Designing a minibinder against the bacterial enamine deaminase RidA

How do you hold on to a protein surface made largely of loops and helix edges? Our site on RidA mixes lysines and an aspartate with exposed backbone and small nonpolar patches. Water already serves the polar groups well, so a binder has to offer partners to those it buries while fitting closely over the nonpolar atoms between them.

Here is the target: MADVPGQQTPSYPFSRAMRAGDFVYISGQIGVKADGKLADGFDAQSRQTMDNIVAALKEQGLTTADVVKCTVMIGDMAKWPEFNTIYRSYFKEGQFPARSAFGANGLALGAALEVDCIAYAPLKGKAK

And here is our starting binder, 66 residues in four helices: SRRYRELYIQALDLYPNGGEEAAALLREALREADDEGDEDFAWRILNRLARVYDDPEAFEELLRRR

A model of the two together, with the target as the first chain:
Amino acid sequence: MADVPGQQTPSYPFSRAMRAGDFVYISGQIGVKADGKLADGFDAQSRQTMDNIVAALKEQGLTTADVVKCTVMIGDMAKWPEFNTIYRSYFKEGQFPARSAFGANGLALGAALEVDCIAYAPLKGKAK
Amino acid sequence: SRRYRELYIQALDLYPNGGEEAAALLREALREADDEGDEDFAWRILNRLARVYDDPEAFEELLRRR
Repeated sequence: MADVPGQQTPSYPFSRAMRAGDFVYISGQIGVKADGKLADGFDAQSRQTMDNIVAALKEQGLTTADVVKCTVMIGDMAKWPEFNTIYRSYFKEGQFPARSAFGANGLALGAALEVDCIAYAPLKGKAK
Repeated sequence: SRRYRELYIQALDLYPNGGEEAAALLREALREADDEGDEDFAWRILNRLARVYDDPEAFEELLRRR
């Protein structure tokens, strides 16, 4: 199992993505922009977080169509419906992954939310 | 060789709106991956055609190659 390219900073104790068999695990993403700063406000952070998920998937040759599970951590659960509106726009109707969502405080960099996802990207099987 | 990987990326960039255009790119990439003997990449392309674009021929081909 090989580490995913794209980490260009001092070594952190996690990988951006990691393959285990047929599954690819995307590390938790928060709403940081390319300049390293959080997007301003919950809606912008929600979009940036999901864009960062999409970018991590694309690095693995995948799209959100390949995602089978996401975990969503939100600092203010009153914002859950707002997040859902943004989140659903990243998937085709009828192709939503399984999901857990819950409230959390103390997310990295003071982020308003964090999302990780697991994708199904099967390798050729050995049984022919 | 690397062209079929570029075609694959182009198809990914069209999702979710690319429909038949994306499927056509994937089919071209599949032919070229097969011509180069890249079994692993051909498998990836077939899986996408079958799962994302509901292509029954790709599904049948996955069964044959399994």

All the structures and changes in binding that we discuss come from computation, not experiment.

At the start, the binder's first helix lies against target residues K58 to T63, and the following loop reaches A65 and Q95. Its third helix spans the target's G61, A65, D66 and the stretch from Y120 to K124, and its fourth meets K124. We compare each mutant with the reference, meaning the best design so far.

Mutant 1. We begin with W43->E/R65->E. The binder's W43, in helix 3, rests on target L123 and K124, while R65, in helix 4, hydrogen bonds to K124 through its own backbone. The pair is predicted to be severely damaging, and no reliable bound pose emerges. Acids near a lysine may look attractive, but glutamate probably cannot supply tryptophan's broad packing surface. Either replacement, or both, could be responsible.

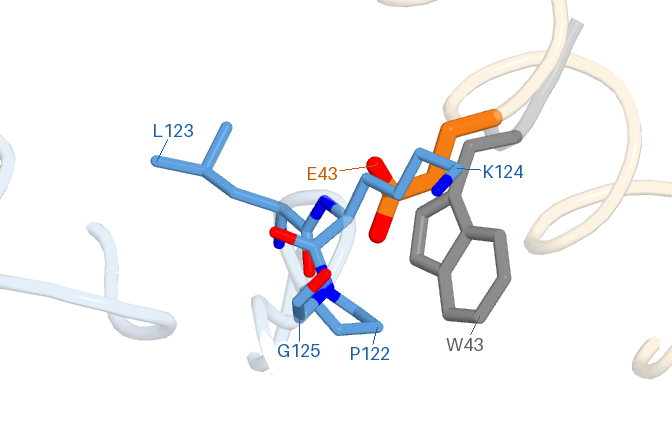
W43->E laid onto the reference pose, with the old side chain gray, the new one orange, and target P122, L123, K124 and G125 blue. These views use one predicted model apiece and draw its polar contacts as dashes; the text follows the consensus of the predictions, so the two can differ.

Mutant 2. Next comes E39->D/R65->K, which preserves both charges. E39, in binder helix 3, only grazes target K124, the partner of R65's backbone. Predicted binding is sharply reduced, and the binder cannot be placed with confidence. Charge alone is apparently not enough at one or both positions.

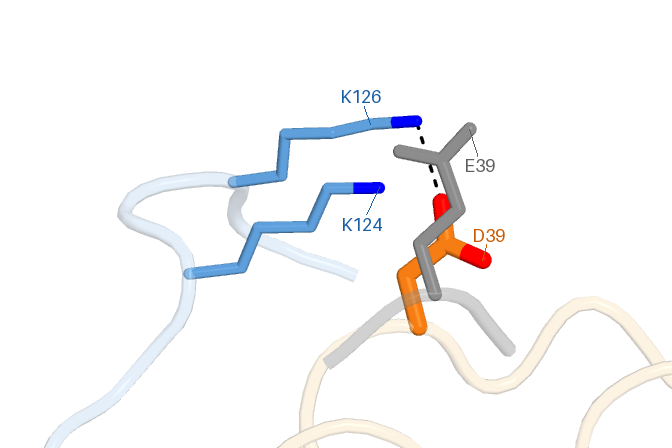
E39->D beside target K124 and K126.

Mutant 3. W43->Y changes only the ring that lies against target L123 and K124. This is predicted to impair binding. We have no dependable pose to inspect, but tyrosine is smaller and may cover less of the leucine and of the lysine's hydrocarbon stem.

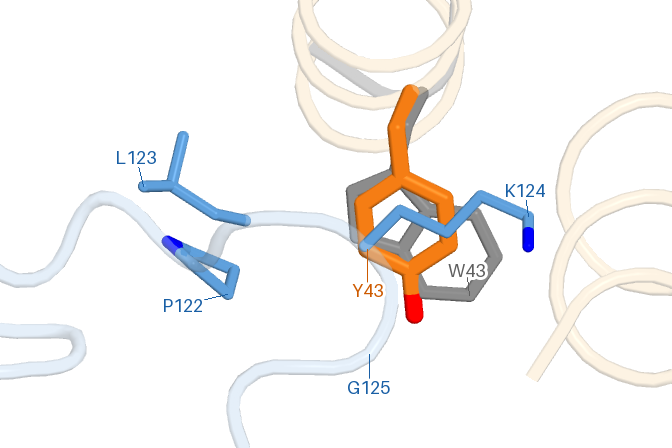
W43->Y with target P122, L123, K124 and G125.

Mutant 4. R65->A trims the binder residue whose backbone bonds to target K124. Predicted affinity is much lower, with no convincing pose. Alanine has the same backbone groups, so that contact does not explain the result. The arginine side chain may instead support the binder's own structure.

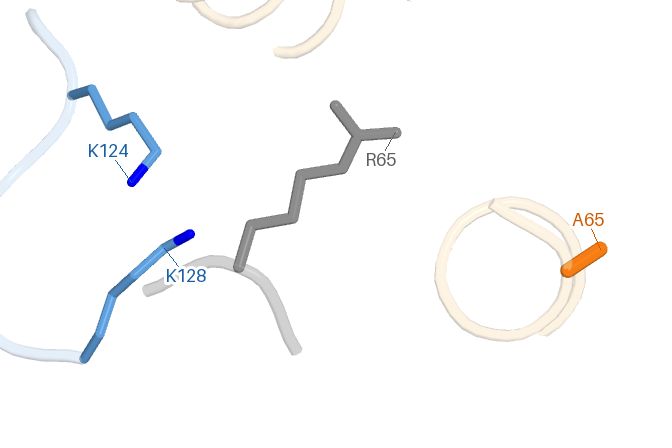
R65->A laid onto the reference pose, near target K124 and K128.

Mutant 5. Now consider Y8->H/R48->H. Both binder residues hydrogen bond to the backbone of target G61. Y8, in helix 1, also lies against that glycine, and R48, in helix 3, forms a salt bridge with target D66. The combination is predicted to be deleterious, and the binding arrangement becomes uncertain. Histidine is shorter than either residue and mostly uncharged, so it may fail to engage these partners, though we cannot divide the effect between the positions.

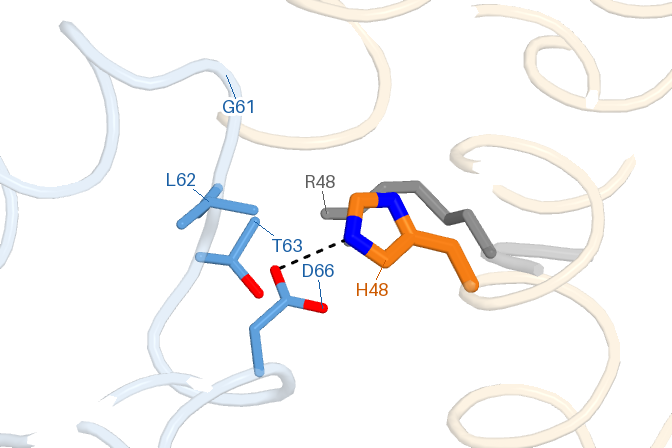
R48->H with target G61, L62, T63 and D66.

Mutant 6. V52->M lengthens a side chain in binder helix 3 that sits against target A65. Predicted binding is reduced, and no trustworthy pose remains. Both residues are nonpolar, which suggests a problem of shape: compact valine may fit where a long, flexible methionine does not.

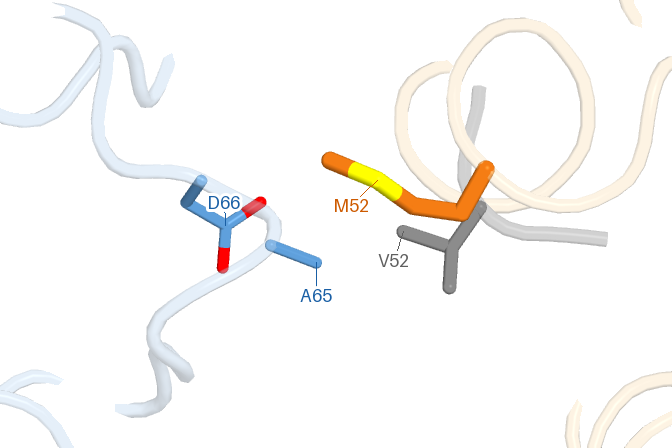
V52->M next to target A65 and D66.

Mutant 7. In R48->L/R66->Q, we replace the arginine that bonds to target G61 and D66, along with the binder's last residue, which just brushes target A127. The pair is predicted to be neutral. L48 makes no lasting contact, and Q66 only skims target K126. Elsewhere, binder Y15 gains packing against target T64, and binder R51 gains a hydrogen bond to the backbone of target A65. Meanwhile, binder W43 and N47 lose their contacts with target L123 and P122, respectively. Gains may be offsetting losses, and we keep the starting design as the reference.

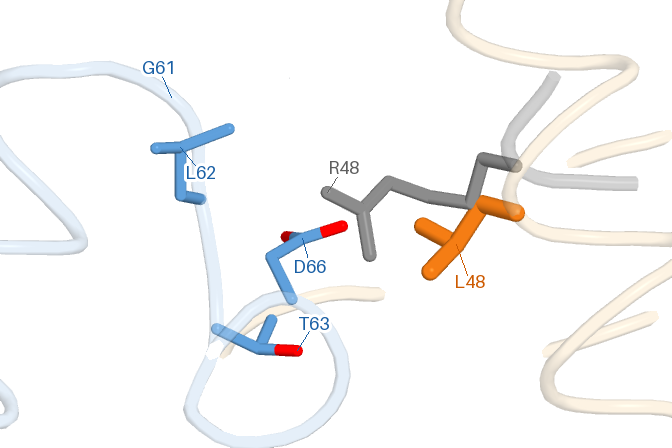
R48->L with target G61, L62, T63 and D66.

Mutant 8. R65->D puts a short acid at the binder position whose backbone bonds to target K124. It is predicted to be strongly deleterious, leaving no well-defined complex. Charge reversal cannot be the whole story, since alanine also fares badly. Something particular to arginine seems to matter here, and the interface contacts do not reveal what.

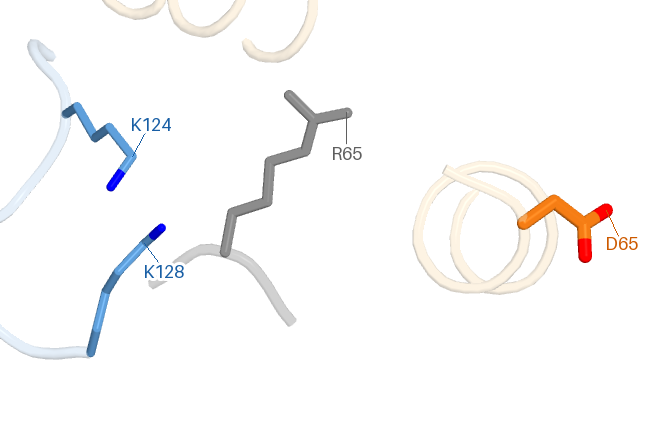
R65->D laid onto the reference pose, near target K124 and K128.

Mutant 9. With Y8->S, we keep a hydroxyl but remove the ring of the binder residue that covers target G61 and bonds to its backbone. Predicted affinity is lower, and the binder's placement is unresolved. Glycine leaves its backbone open to a flat ring, and serine probably can neither cover that surface nor reach far enough to make the hydrogen bond.

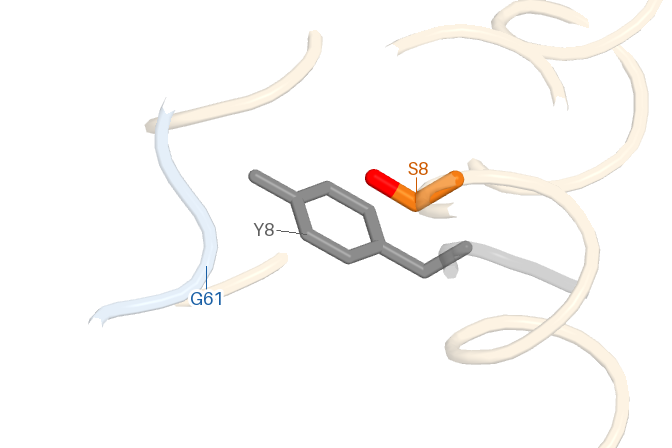
Y8->S beside target G61.

Mutant 10. N47->L alters a residue in binder helix 3 that leans on target P122. This is predicted to improve binding greatly. L47 lies on the same proline, binder Y15 adds contact with target T64, and the backbone bond from binder R65 to target K124 disappears, so that bond is evidently dispensable here. The likely gain is a better chemical match: a proline ring offers an amide no hydrogen bonds, whereas leucine, of similar size, buries hydrocarbon against hydrocarbon. Leucine also favors helices. This mutant becomes the reference, and L47 is carried forward.

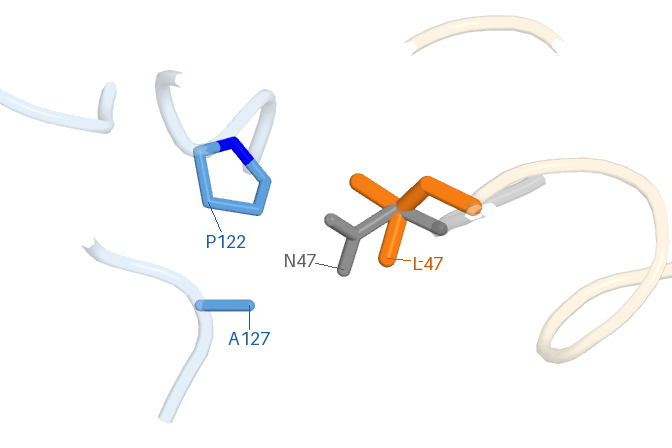
N47->L with target P122 and A127.

Mutant 11. I9->E introduces an acid in binder helix 1, where isoleucine makes only glancing contact with target K58. Predicted binding is essentially unchanged. The glutamate hardly meets the lysine either, perhaps because K58 already has a partner in binder D13. We retain isoleucine.

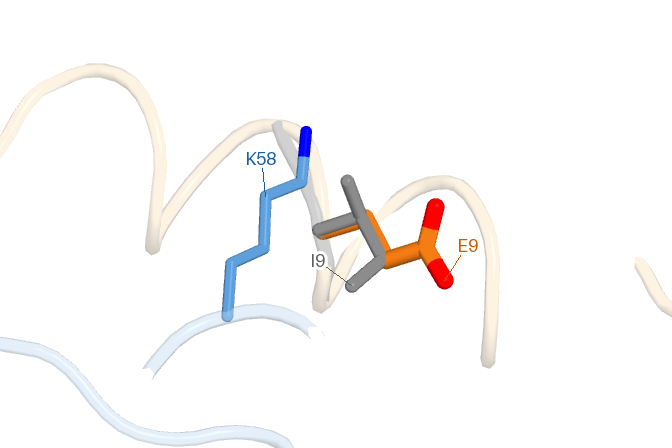
I9->E near target K58.

Mutant 12. Take I9->Y/G19->D. Binder I9 lies at the fringe of target K58, and G19, in helix 2, has no stable contact with the target. Together the replacements are predicted to be beneficial. Y9 now lies against target K58 and G61, while D19 forms a salt bridge with target K92. The ring plausibly extends the covered surface and the acid adds a charge pair at another part of the site, but neither is tested alone. Both join L47 in the new reference.

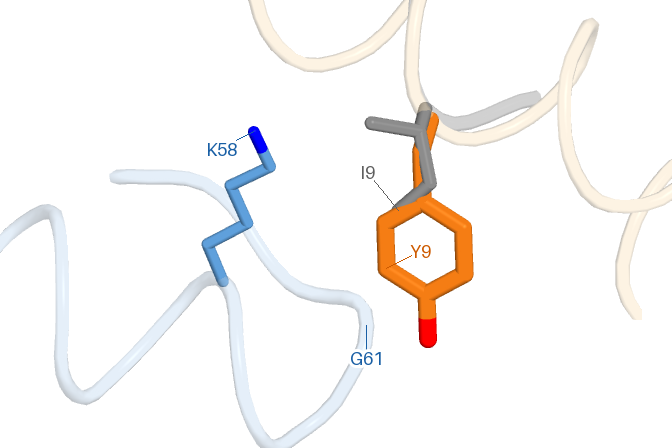
I9->Y with target K58 and G61.

Mutant 13. E6->R reverses a charge in binder helix 1, at a position with no persistent target contact. The replacement is predicted to be tolerated, with no real gain. Arginine finds no partner either, presumably remaining in water, and we do not keep it.

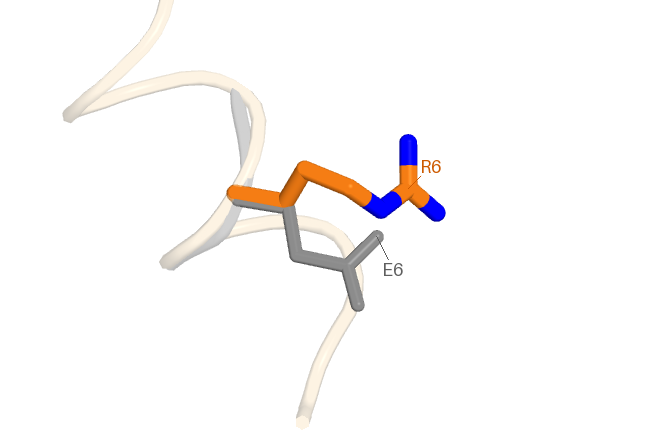
E6->R, with no target residue close enough to draw.

Mutant 14. S1->L changes the binder's first residue, which has no regular partner on RidA. Predicted affinity stays about the same, and the reference stands. Leucine also fails to settle on the target, suggesting that added hydrophobicity does little without a surface to bury.

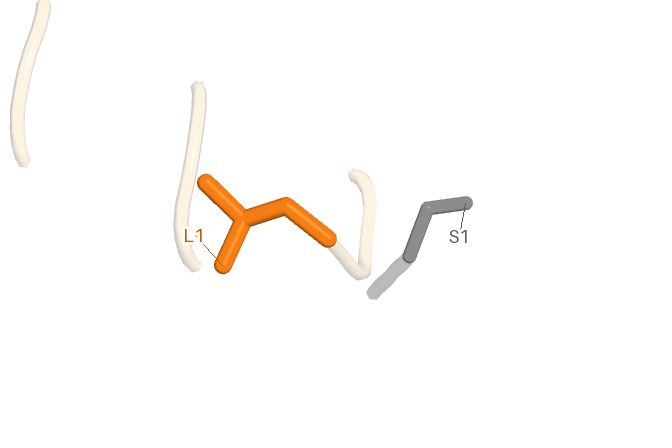
S1->L, with no target residue within drawing range.

Mutant 15. R27->K exchanges basic residues in binder helix 2, where the arginine does not engage the target. The effect is predicted to be neutral. Lysine keeps the charge and likewise makes no steady contact, so the interface probably feels little difference. R27 stays.

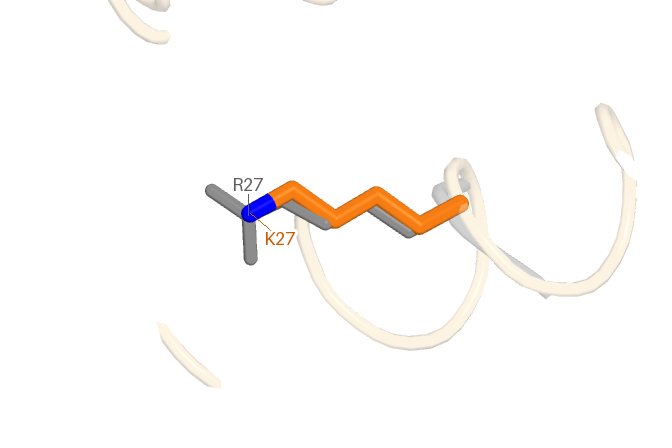
R27->K, with no target residue near enough to show.

Mutant 16. R5->V removes a charge from binder helix 1, at a position lacking any sustained target contact. Predicted binding is about the same. Valine gains no contact, and the design seems to absorb its weaker preference for helices. We leave the reference as it is.

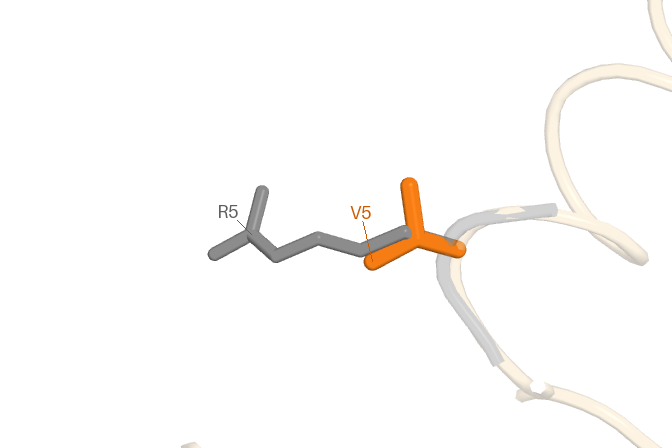
R5->V, with no target residue close enough to appear.

Mutant 17. P56->V replaces a proline in binder helix 4 that has no consistent contact with RidA. This is predicted to be tolerated, without advantage. Valine is no more engaged, and proline's rigidity appears unnecessary here. The replacement is not carried forward.

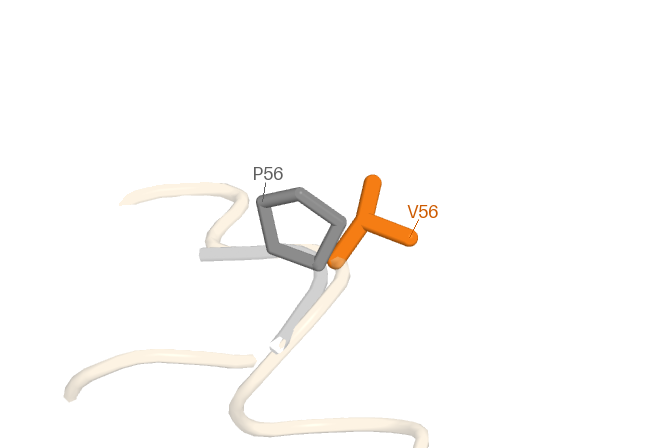
P56->V, with no neighboring target residue to draw.

Mutant 18. L12->Q places an amide in binder helix 1, where leucine nestles against target G61, L62 and T63. Predicted affinity is far lower, and no credible pose is found. Leucine probably serves as a nonpolar anchor on this loop, where glutamine would have to shed water without adequate compensation. We keep L12.

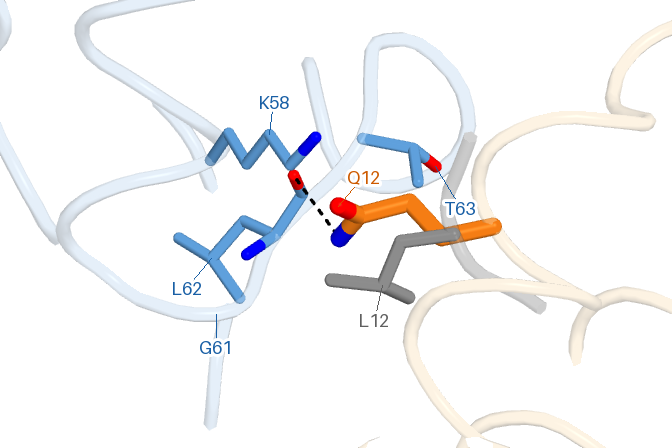
L12->Q with target K58, G61, L62 and T63.

The best design overall is mutant 12, which carries I9->Y/G19->D/N47->L relative to the start. Its predicted binding is greatly improved over the starting design, and its interface is modelled with confidence.

Its sequence is: SRRYRELYYQALDLYPNGDEEAAALLREALREADDEGDEDFAWRILLRLARVYDDPEAFEELLRRR

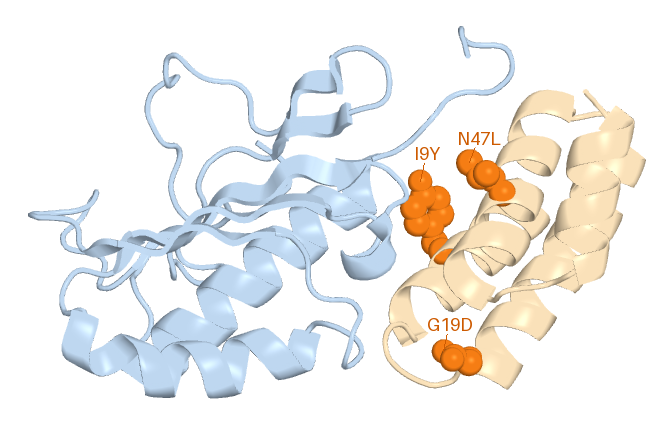
The final complex, with the target pale blue, the binder pale orange, and side chains that differ from the start as orange spheres.

So what does this target want from a binder? The predictions favor well-fitted nonpolar and aromatic side chains on two loops. On the target loop from G61 to T63, they favor leucine at binder position 12 and a tyrosine at 8 that both packs and hydrogen bonds. On the loop from P122 to K124, they favor tryptophan at 43 and leucine at 47, the clearest single gain. Compact V52 suits target A65, while binder Y15 and P16, never varied, add packing around target T63 to A65, F91 and K92.

Around this packing, the modelled interface pairs charges: binder D13 with target K58, D19 with target K92, and R48 and R51 with target D66. D19 and Y9 are favored as a pair, and R48 can be lost without a net penalty in at least one combination. The predictions also favor keeping R65, although the contacts do not say why.

They argue against small or strongly polar replacements for the packing residues, smaller rings at 8 or 43, and a longer side chain at 52. They offer little reward for changing positions 1, 5, 6, 27 or 56, where neither the old nor the new side chain engages the target.